Reshaping a minibinder against a DUF1320 protein

A tryptophan, its broad aromatic ring set on a helix right beside a lysine, was the most distinctive residue of the site studied here. It belonged to the DUF1320 domain-containing protein of Deinococcus cellulosilyticus.

The target sequence, possibly one domain of that protein, was: MYLSITDLTTKMQKTVLLSKVDDEGTKVLDLTPSTEEDPNPQYDRVMQALEAACELADSHIGMRYPVPLDPCPKVVRDRCLDIAIYELWSRKGISPESADEIVERKYTAAVKWLEQVGEGKAVLPIPNPPAETPTTPSGSPIAVRTAERRGW

The starting minibinder, 91 residues long, was: GGGEEEEESEEEKERRLRYHQMGFAIAQYAQYEVDDYLEENPDEELEEMSEELEEAMMDAMDLYDENGEASERFYRKAKRLLRRYEEKKAQ

Folding the sequences together gives this model.
Amino acid sequence: MYLSITDLTTKMQKTVLLSKVDDEGTKVLDLTPSTEEDPNPQYDRVMQALEAACELADSHIGMRYPVPLDPCPKVVRDRCLDIAIYELWSRKGISPESADEIVERKYTAAVKWLEQVGEGKAVLPIPNPPAETPTTPSGSPIAVRTAERRGW
Amino acid sequence: GGGEEEEESEEEKERRLRYHQMGFAIAQYAQYEVDDYLEENPDEELEEMSEELEEAMMDAMDLYDENGEASERFYRKAKRLLRRYEEKKAQ
């Protein structure tokens, strides 16, 4: 799992999140972890979206990289988050409002990026490189800043 | 007209791929830096820059197979945005 509930609540306003997961109509966002003794449907819906997004990412990334990624680059976490937000948003239907359109566009881009990772067109910033180092058009190795910044 | 689409040579395909990879490396680094700075220093211009980087990456992916010059243009744009961030931060 590449995502936490904190990652989600940092990006998604809590009033919006409540509107996407409060099927019971409680009007209170409660993300206390669910247990057999104390089930929490809102928590379960959130965790299902986070897990589904990360599993989708692994299905593409795993074509070229050992999964799960450890450490997980920030770019992978960010793309998984865009997918999870879309899944939560779509639970109530996507409307043609501008906010819904942005969420859908980020989802489409995240999936396309994952496809390019699986195809070898996008390269992850991780320490297990292919046999050849990517180079600039002049033949120089790709700039070291990316290689020096683990986690993105 | 017929024949306007030429097949790329292997060398041209490799060059396009390298520009695409470099563009992503720079854009992802720049967005990481901008978003990290924004966590402590809210700034509307930098928020717009982060969105511009995101759109540039999405456009680069959309155009990769359709426009042989898109990868180099994306690389140049990513470099300009990173430079803009560095200049703004220095102020």

Every structure and every verdict on binding here came from computation, and none from experiment. A script chose the substitutions, all in the binder, and each mutant was compared with the reference, meaning the best design up to that point. In each contact, the binder residue is named first and its target partner second.

We began with F24I+S50Y, and predicted affinity increased. The starting design could not be placed reliably on the target, whereas this one could. On helix 1, I24 rested against target A122, a natural pairing of nonpolar side chains, while on helix 2, Y50 only grazed target K106. Neither substitution could be credited alone, and both went into the new reference.

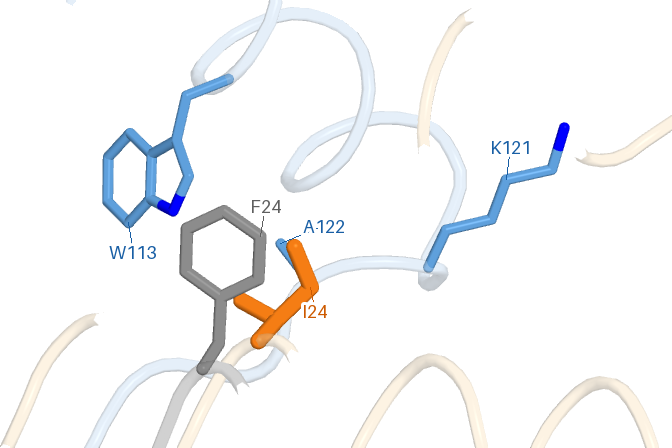
F24I is shown near target W113, K121 and A122, with the old side chain gray, the new one orange and target residues blue. Throughout, dashed lines are the polar contacts of just the one model drawn; the discussion ignores those that don't recur across predictions.

E55Q+D62N was computed to be strongly unfavorable. Both substitutions turned an acid on helix 2 into a neutral amide. E55 had merely brushed target R105, but D62 had formed a salt bridge with target K112, which asparagine cannot do. That lost charge pair was a plausible cause, although the mutant gave no trustworthy complex to inspect. The reference stayed.

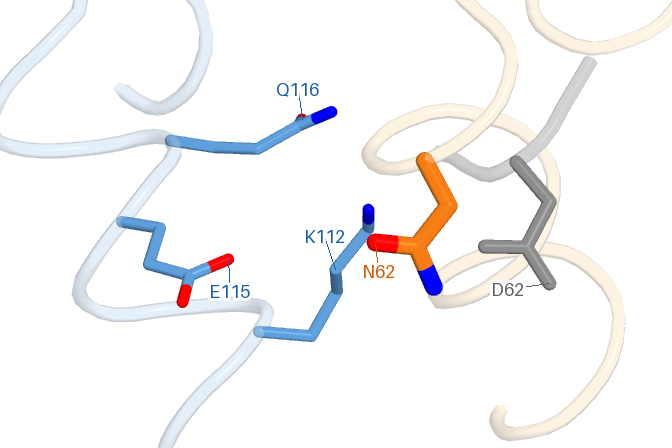
D62N is laid onto the earlier design's pose, beside target K112, E115 and Q116.

With V34I+L63K, computed binding went up sharply. Neither position 34 on helix 1 nor position 63 on helix 2 touched the target consistently, before or after, so direct contacts did not explain it. The binder shifted, bringing A25 against target I142, while Q28 left target V75 and the salt bridges from D35 to target K11 and from D65 to target K121 disappeared. Both substitutions were carried forward.

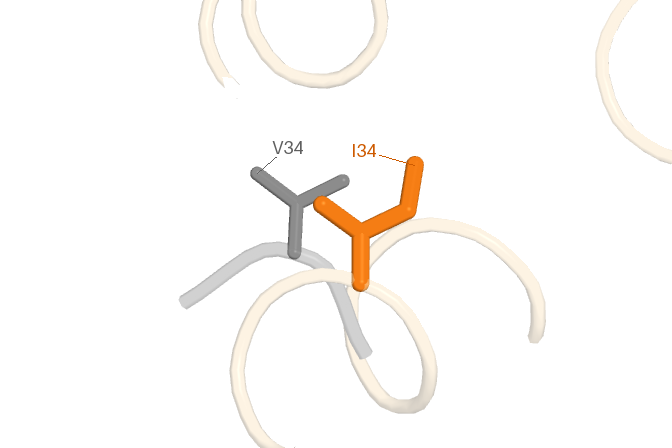
V34I is shown with no target residue near enough to draw.

Q28A+Y32A+E55L was predicted to be advantageous. On helix 1, Q28 had lain against target W113 and hydrogen-bonded to it, and the alanine met target V75 instead. A32 kept the tyrosine's contact with target K74, and L55 just reached target R105. As the binder moved, A25 found target W152, Q31 hydrogen-bonded to target R79 and D35 regained target K11, while M22 and Y29 released target I142 and R149, respectively. Smaller side chains may have let the helix seat better. This mutant became the reference.

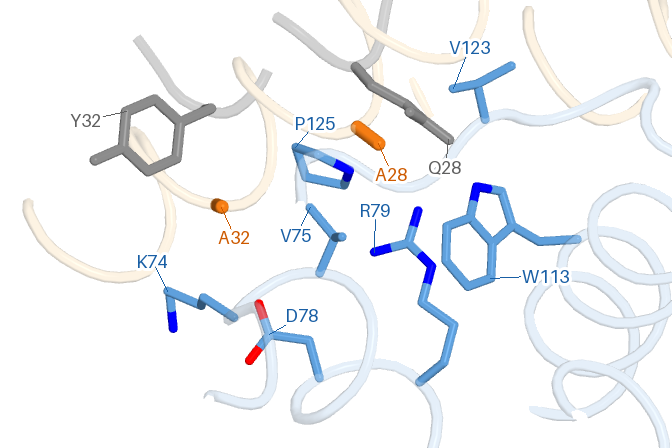
Q28A+Y32A is shown among target K74, V75, R79 and W113.

Predicted affinity decreased steeply with M22I+E51A. On helix 1, I22 reached target I142 and W152, where methionine had made no lasting contact. On helix 2, however, alanine gave up both the packing and the salt bridge between E51 and target R105. The new nonpolar contacts apparently could not make up for that loss, and the pair was dropped.

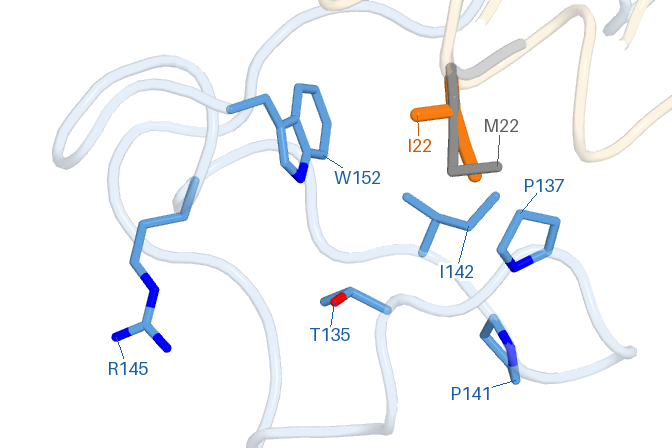
M22I is shown near target P141, I142 and W152.

For I24F+A32D, computed binding went down markedly. F24 kept the contact with target A122 and added target W113, while D32 stayed against target K74 and hydrogen-bonded to the backbone of target K74 and V75. Yet the binder moved, and despite gains elsewhere, A25 lost target W152 and D35 lost its salt bridges to target K11 and K74. Richer local contacts may have come at the price of a poorer overall fit. The reference was unchanged.

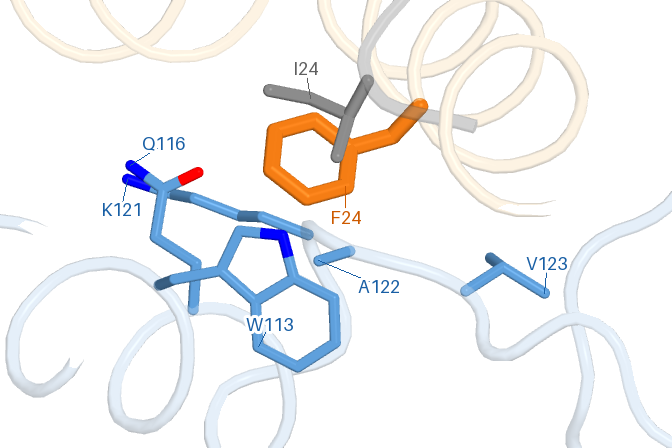
I24F is shown beside target W113, A122 and V123.

A25M+E86D was predicted to be tolerated, with essentially no change in affinity. In a shifted pose, the longer side chain at position 25 on helix 1 exchanged target W152 for target V123 and V144, perhaps an even trade of nonpolar surfaces. Position 86, on helix 3, had no stable partner with either acid. Neither substitution was kept.

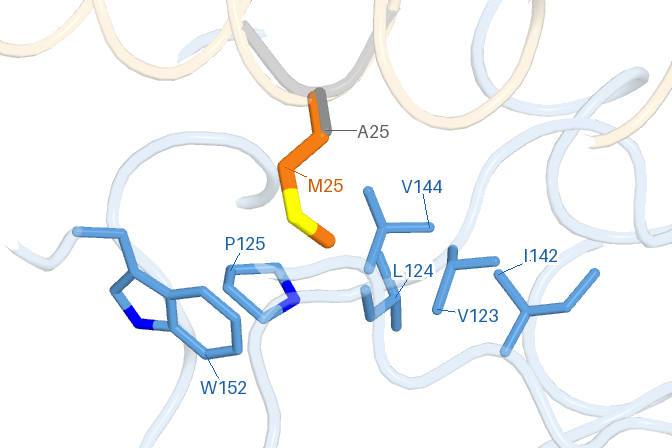
A25M is shown with target V123, V144 and W152.

A32Y+D36W was predicted to be severely damaging. On helix 1, Y32 touched target D78 as well as K74. D36 had been salt-bridged to that same lysine, and the tryptophan lay against target T10 and K11 instead. E39 gained a salt bridge to target K11, but D35 lost its own to target K74, and A25 and A28 lost their nonpolar partners. Added bulk and lost charge around the lysine were both reasonable suspects, and the reference stood.

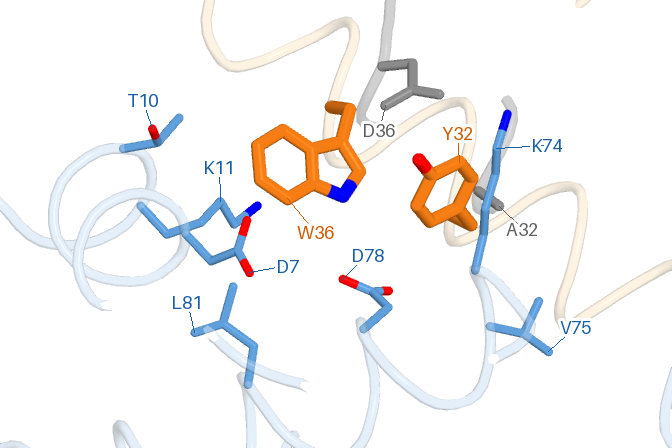
A32Y+D36W is shown near target T10, K11, K74 and D78.

With E51D+E54I, predicted affinity decreased. On helix 2, the shorter D51 preserved the salt bridge to target R105. E54 had paired with the charges of both target R105 and K106, whereas isoleucine could only lean on those side chains. The binder shifted, gaining contacts along helix 2 and losing others at Q21, I24 and A25 on helix 1. This basic patch seemed to prefer an acid to a hydrocarbon, and the mutant was set aside.

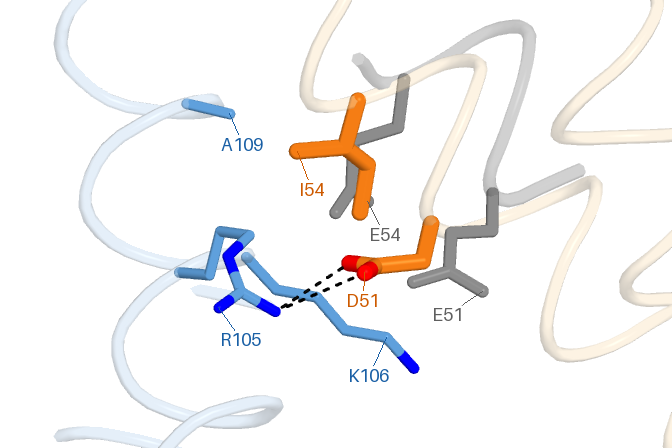
E51D+E54I is shown with target R105, K106 and A109.

Q21L+Y50D was computed to be highly unfavorable. On helix 1, Q21 had hydrogen-bonded to the backbone of target G120 while lying against target K121 and V123. Leucine stayed on that loop, at target K121 and A122, but had no amide to make the bond. D50 gained a salt bridge to target K106, yet the binder moved, and L17, I24 and A25 lost their partners. A disturbed hold on the loop may have outweighed the new charge pair. Neither substitution was retained.

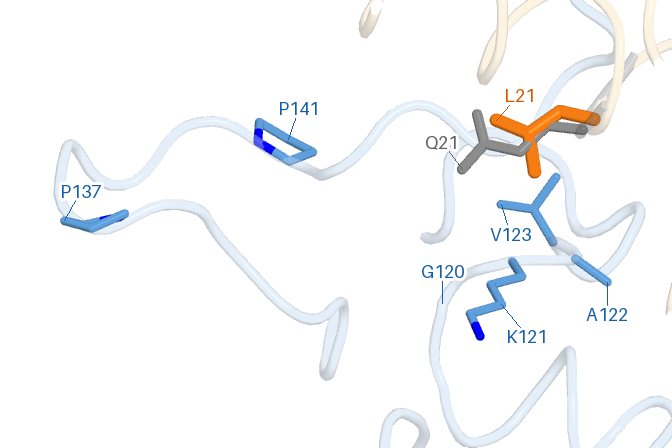
Q21L is shown beside target G120, K121, A122 and V123.

Computed binding went far down with Q31N+Y64R. On helix 1, Q31 had hydrogen-bonded to target R79, and Y64, in a binder loop, had rested on target K121. Asparagine might have been too short, and arginine might have been repelled by the lysine, but the mutant's placement was too uncertain to check either idea. We kept the reference.

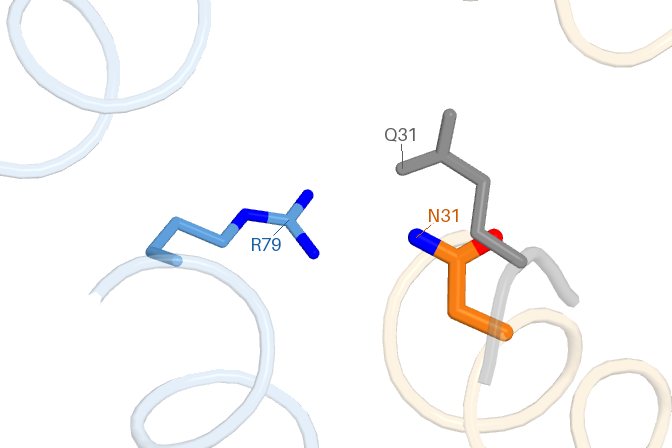
Q31N is laid onto the earlier design's pose, next to target R79.

L17F+A32V+M61R brought a large decrease in predicted affinity. L17 and A32 had touched target K121 and K74, respectively, and M61 on helix 2 had nestled against target K112, W113 and Q116. No dependable complex emerged for the mutant, which was discarded. A positive charge beside target K112 was one possible cause, and extra bulk on helix 1 was another.

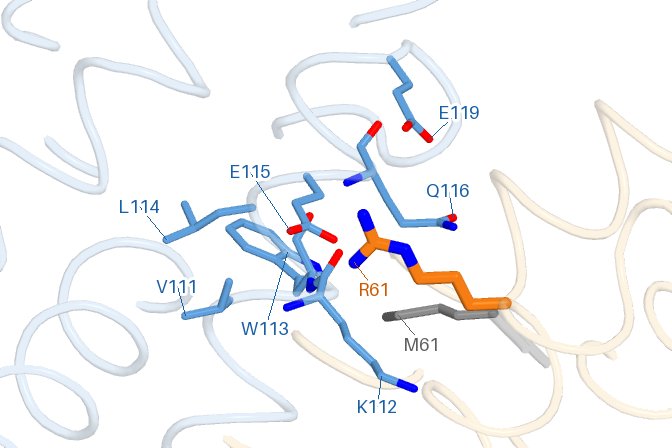
M61R is laid onto the earlier design's pose, among target K112, W113 and Q116.

A28Q+A32Y was computed to be unfavorable. Q28 touched target W113 in addition to V75, and Y32 remained on target K74, but I24 lost target A122, A25 lost target W152 and Q31 lost its hydrogen bond to target R79. Because this mutant restored two original residues while keeping L55, it isolated the predicted benefit of the two alanines as a pair. Their small size probably let neighboring residues reach the target, and they stayed.

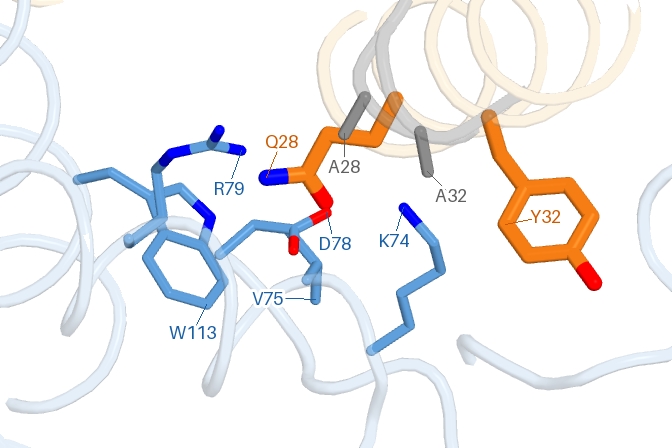
A28Q+A32Y is shown with target K74, V75 and W113.

Computed binding went down with Y29N+Y50S. On helix 1, Y29 had set its aromatic ring against target W152, whereas asparagine only skimmed target V75. Serine gave up the faint contact of Y50 with target K106, and the binder slid, losing contacts at Q21, I24 and A25. The missing aromatic pairing offered a likely explanation, though position 50 could also have mattered. The reference held.

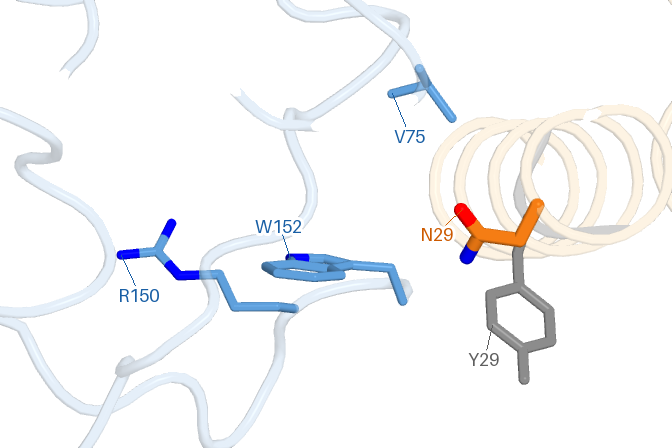
Y29N is shown near target V75, R150 and W152.

R18S+I26Y+E51P was predicted to be very damaging. On helix 1, position 18 had no regular partner either way, and Y26 lost the light touch of I26 on target W152. Proline removed the salt bridge from E51 to target R105 and, lacking a backbone amide hydrogen, may also have disturbed helix 2. The binder settled differently, gaining contacts at M61 and D65 but losing those of I24, A25 and Q31. Nothing was carried forward.

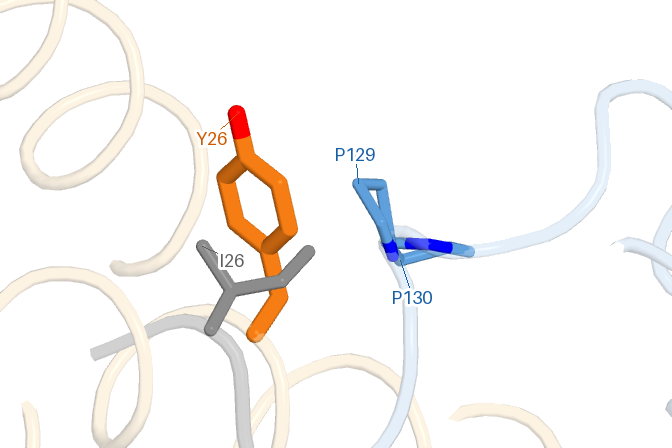
I26Y is shown near target P129 and P130, with the old binder laid onto the new pose.

With I24V+E51S+E54Y, predicted affinity decreased greatly. The smaller valine replaced the isoleucine that had met target A122, and helix 2 lost both glutamates that had paired with target R105, one of them also with target K106. Stripping those charges was a plausible cause, but the binder could no longer be positioned with confidence, so its new contacts were unknown. The reference remained.

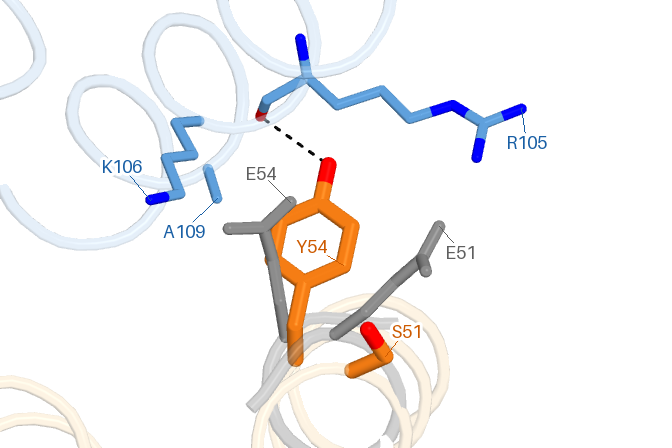
E51S+E54Y is shown beside target R105, K106 and A109.

M22A+Q31A was computed to be strongly unfavorable. On helix 1, A22 made glancing contact with target T135 and I142, where methionine had held nothing steadily. A31 could not replace the hydrogen bond from Q31 to target R79. As the binder shifted, Q21 came off target K121, A28 left target V75 and D35 lost its salt bridge to target K74. The glutamine may have helped hold the helix in register, though it was never changed alone. This mutant was not kept.

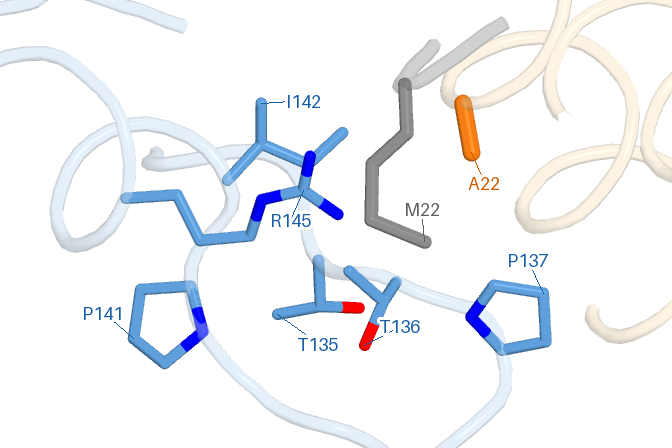
M22A is shown among target T135, P137, P141 and I142.

The best design overall therefore carried F24I+Q28A+Y32A+V34I+S50Y+E55L+L63K. Its interface was modelled with confidence, and its predicted binding was far better than that of the starting design.

Its sequence was: GGGEEEEESEEEKERRLRYHQMGIAIAAYAQAEIDDYLEENPDEELEEMYEELELAMMDAMDKYDENGEASERFYRKAKRLLRRYEEKKAQ

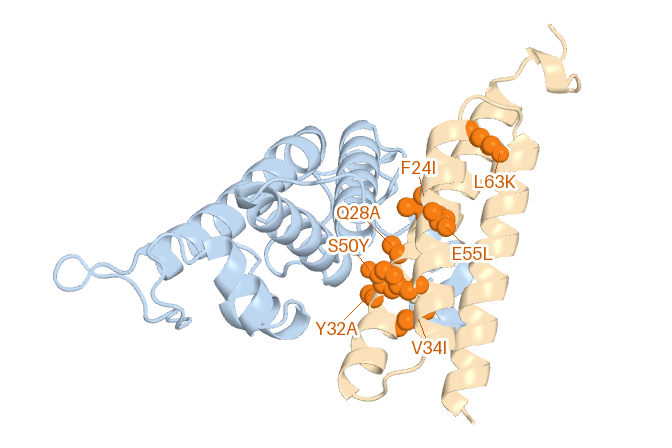
The whole final complex is shown with the target pale blue, the binder pale orange and the side chains that differ from the start as orange spheres.

So what did this target want from a binder? The predictions favored acids facing its basic residues: E51 and E54 at target R105, E54 also at target K106, D62 at target K112, and D35 and D36 at target K74. They favored nonpolar or aromatic contacts alongside these, with I24 on target A122, A25 and Y29 on target W152, M58 on target A109, M61 on target W113, and L17 and Y64 along target K121. Glutamines at binder positions 21 and 31 supplied hydrogen bonds to target G120 and R79, and small side chains were preferred at binder positions 28 and 32 together. I34 and K63 brought a large predicted gain as a pair, without steady contacts of their own.

The predictions disfavored mutants that removed those acids or glutamines, enlarged the paired alanines, or put arginine next to the target's lysines. Since substitutions always came in groups, the preference at any single position remained an inference. The pattern most worth avoiding was a new local contact bought at the cost of the seating of helix 1, which repeatedly accompanied lower predicted affinity.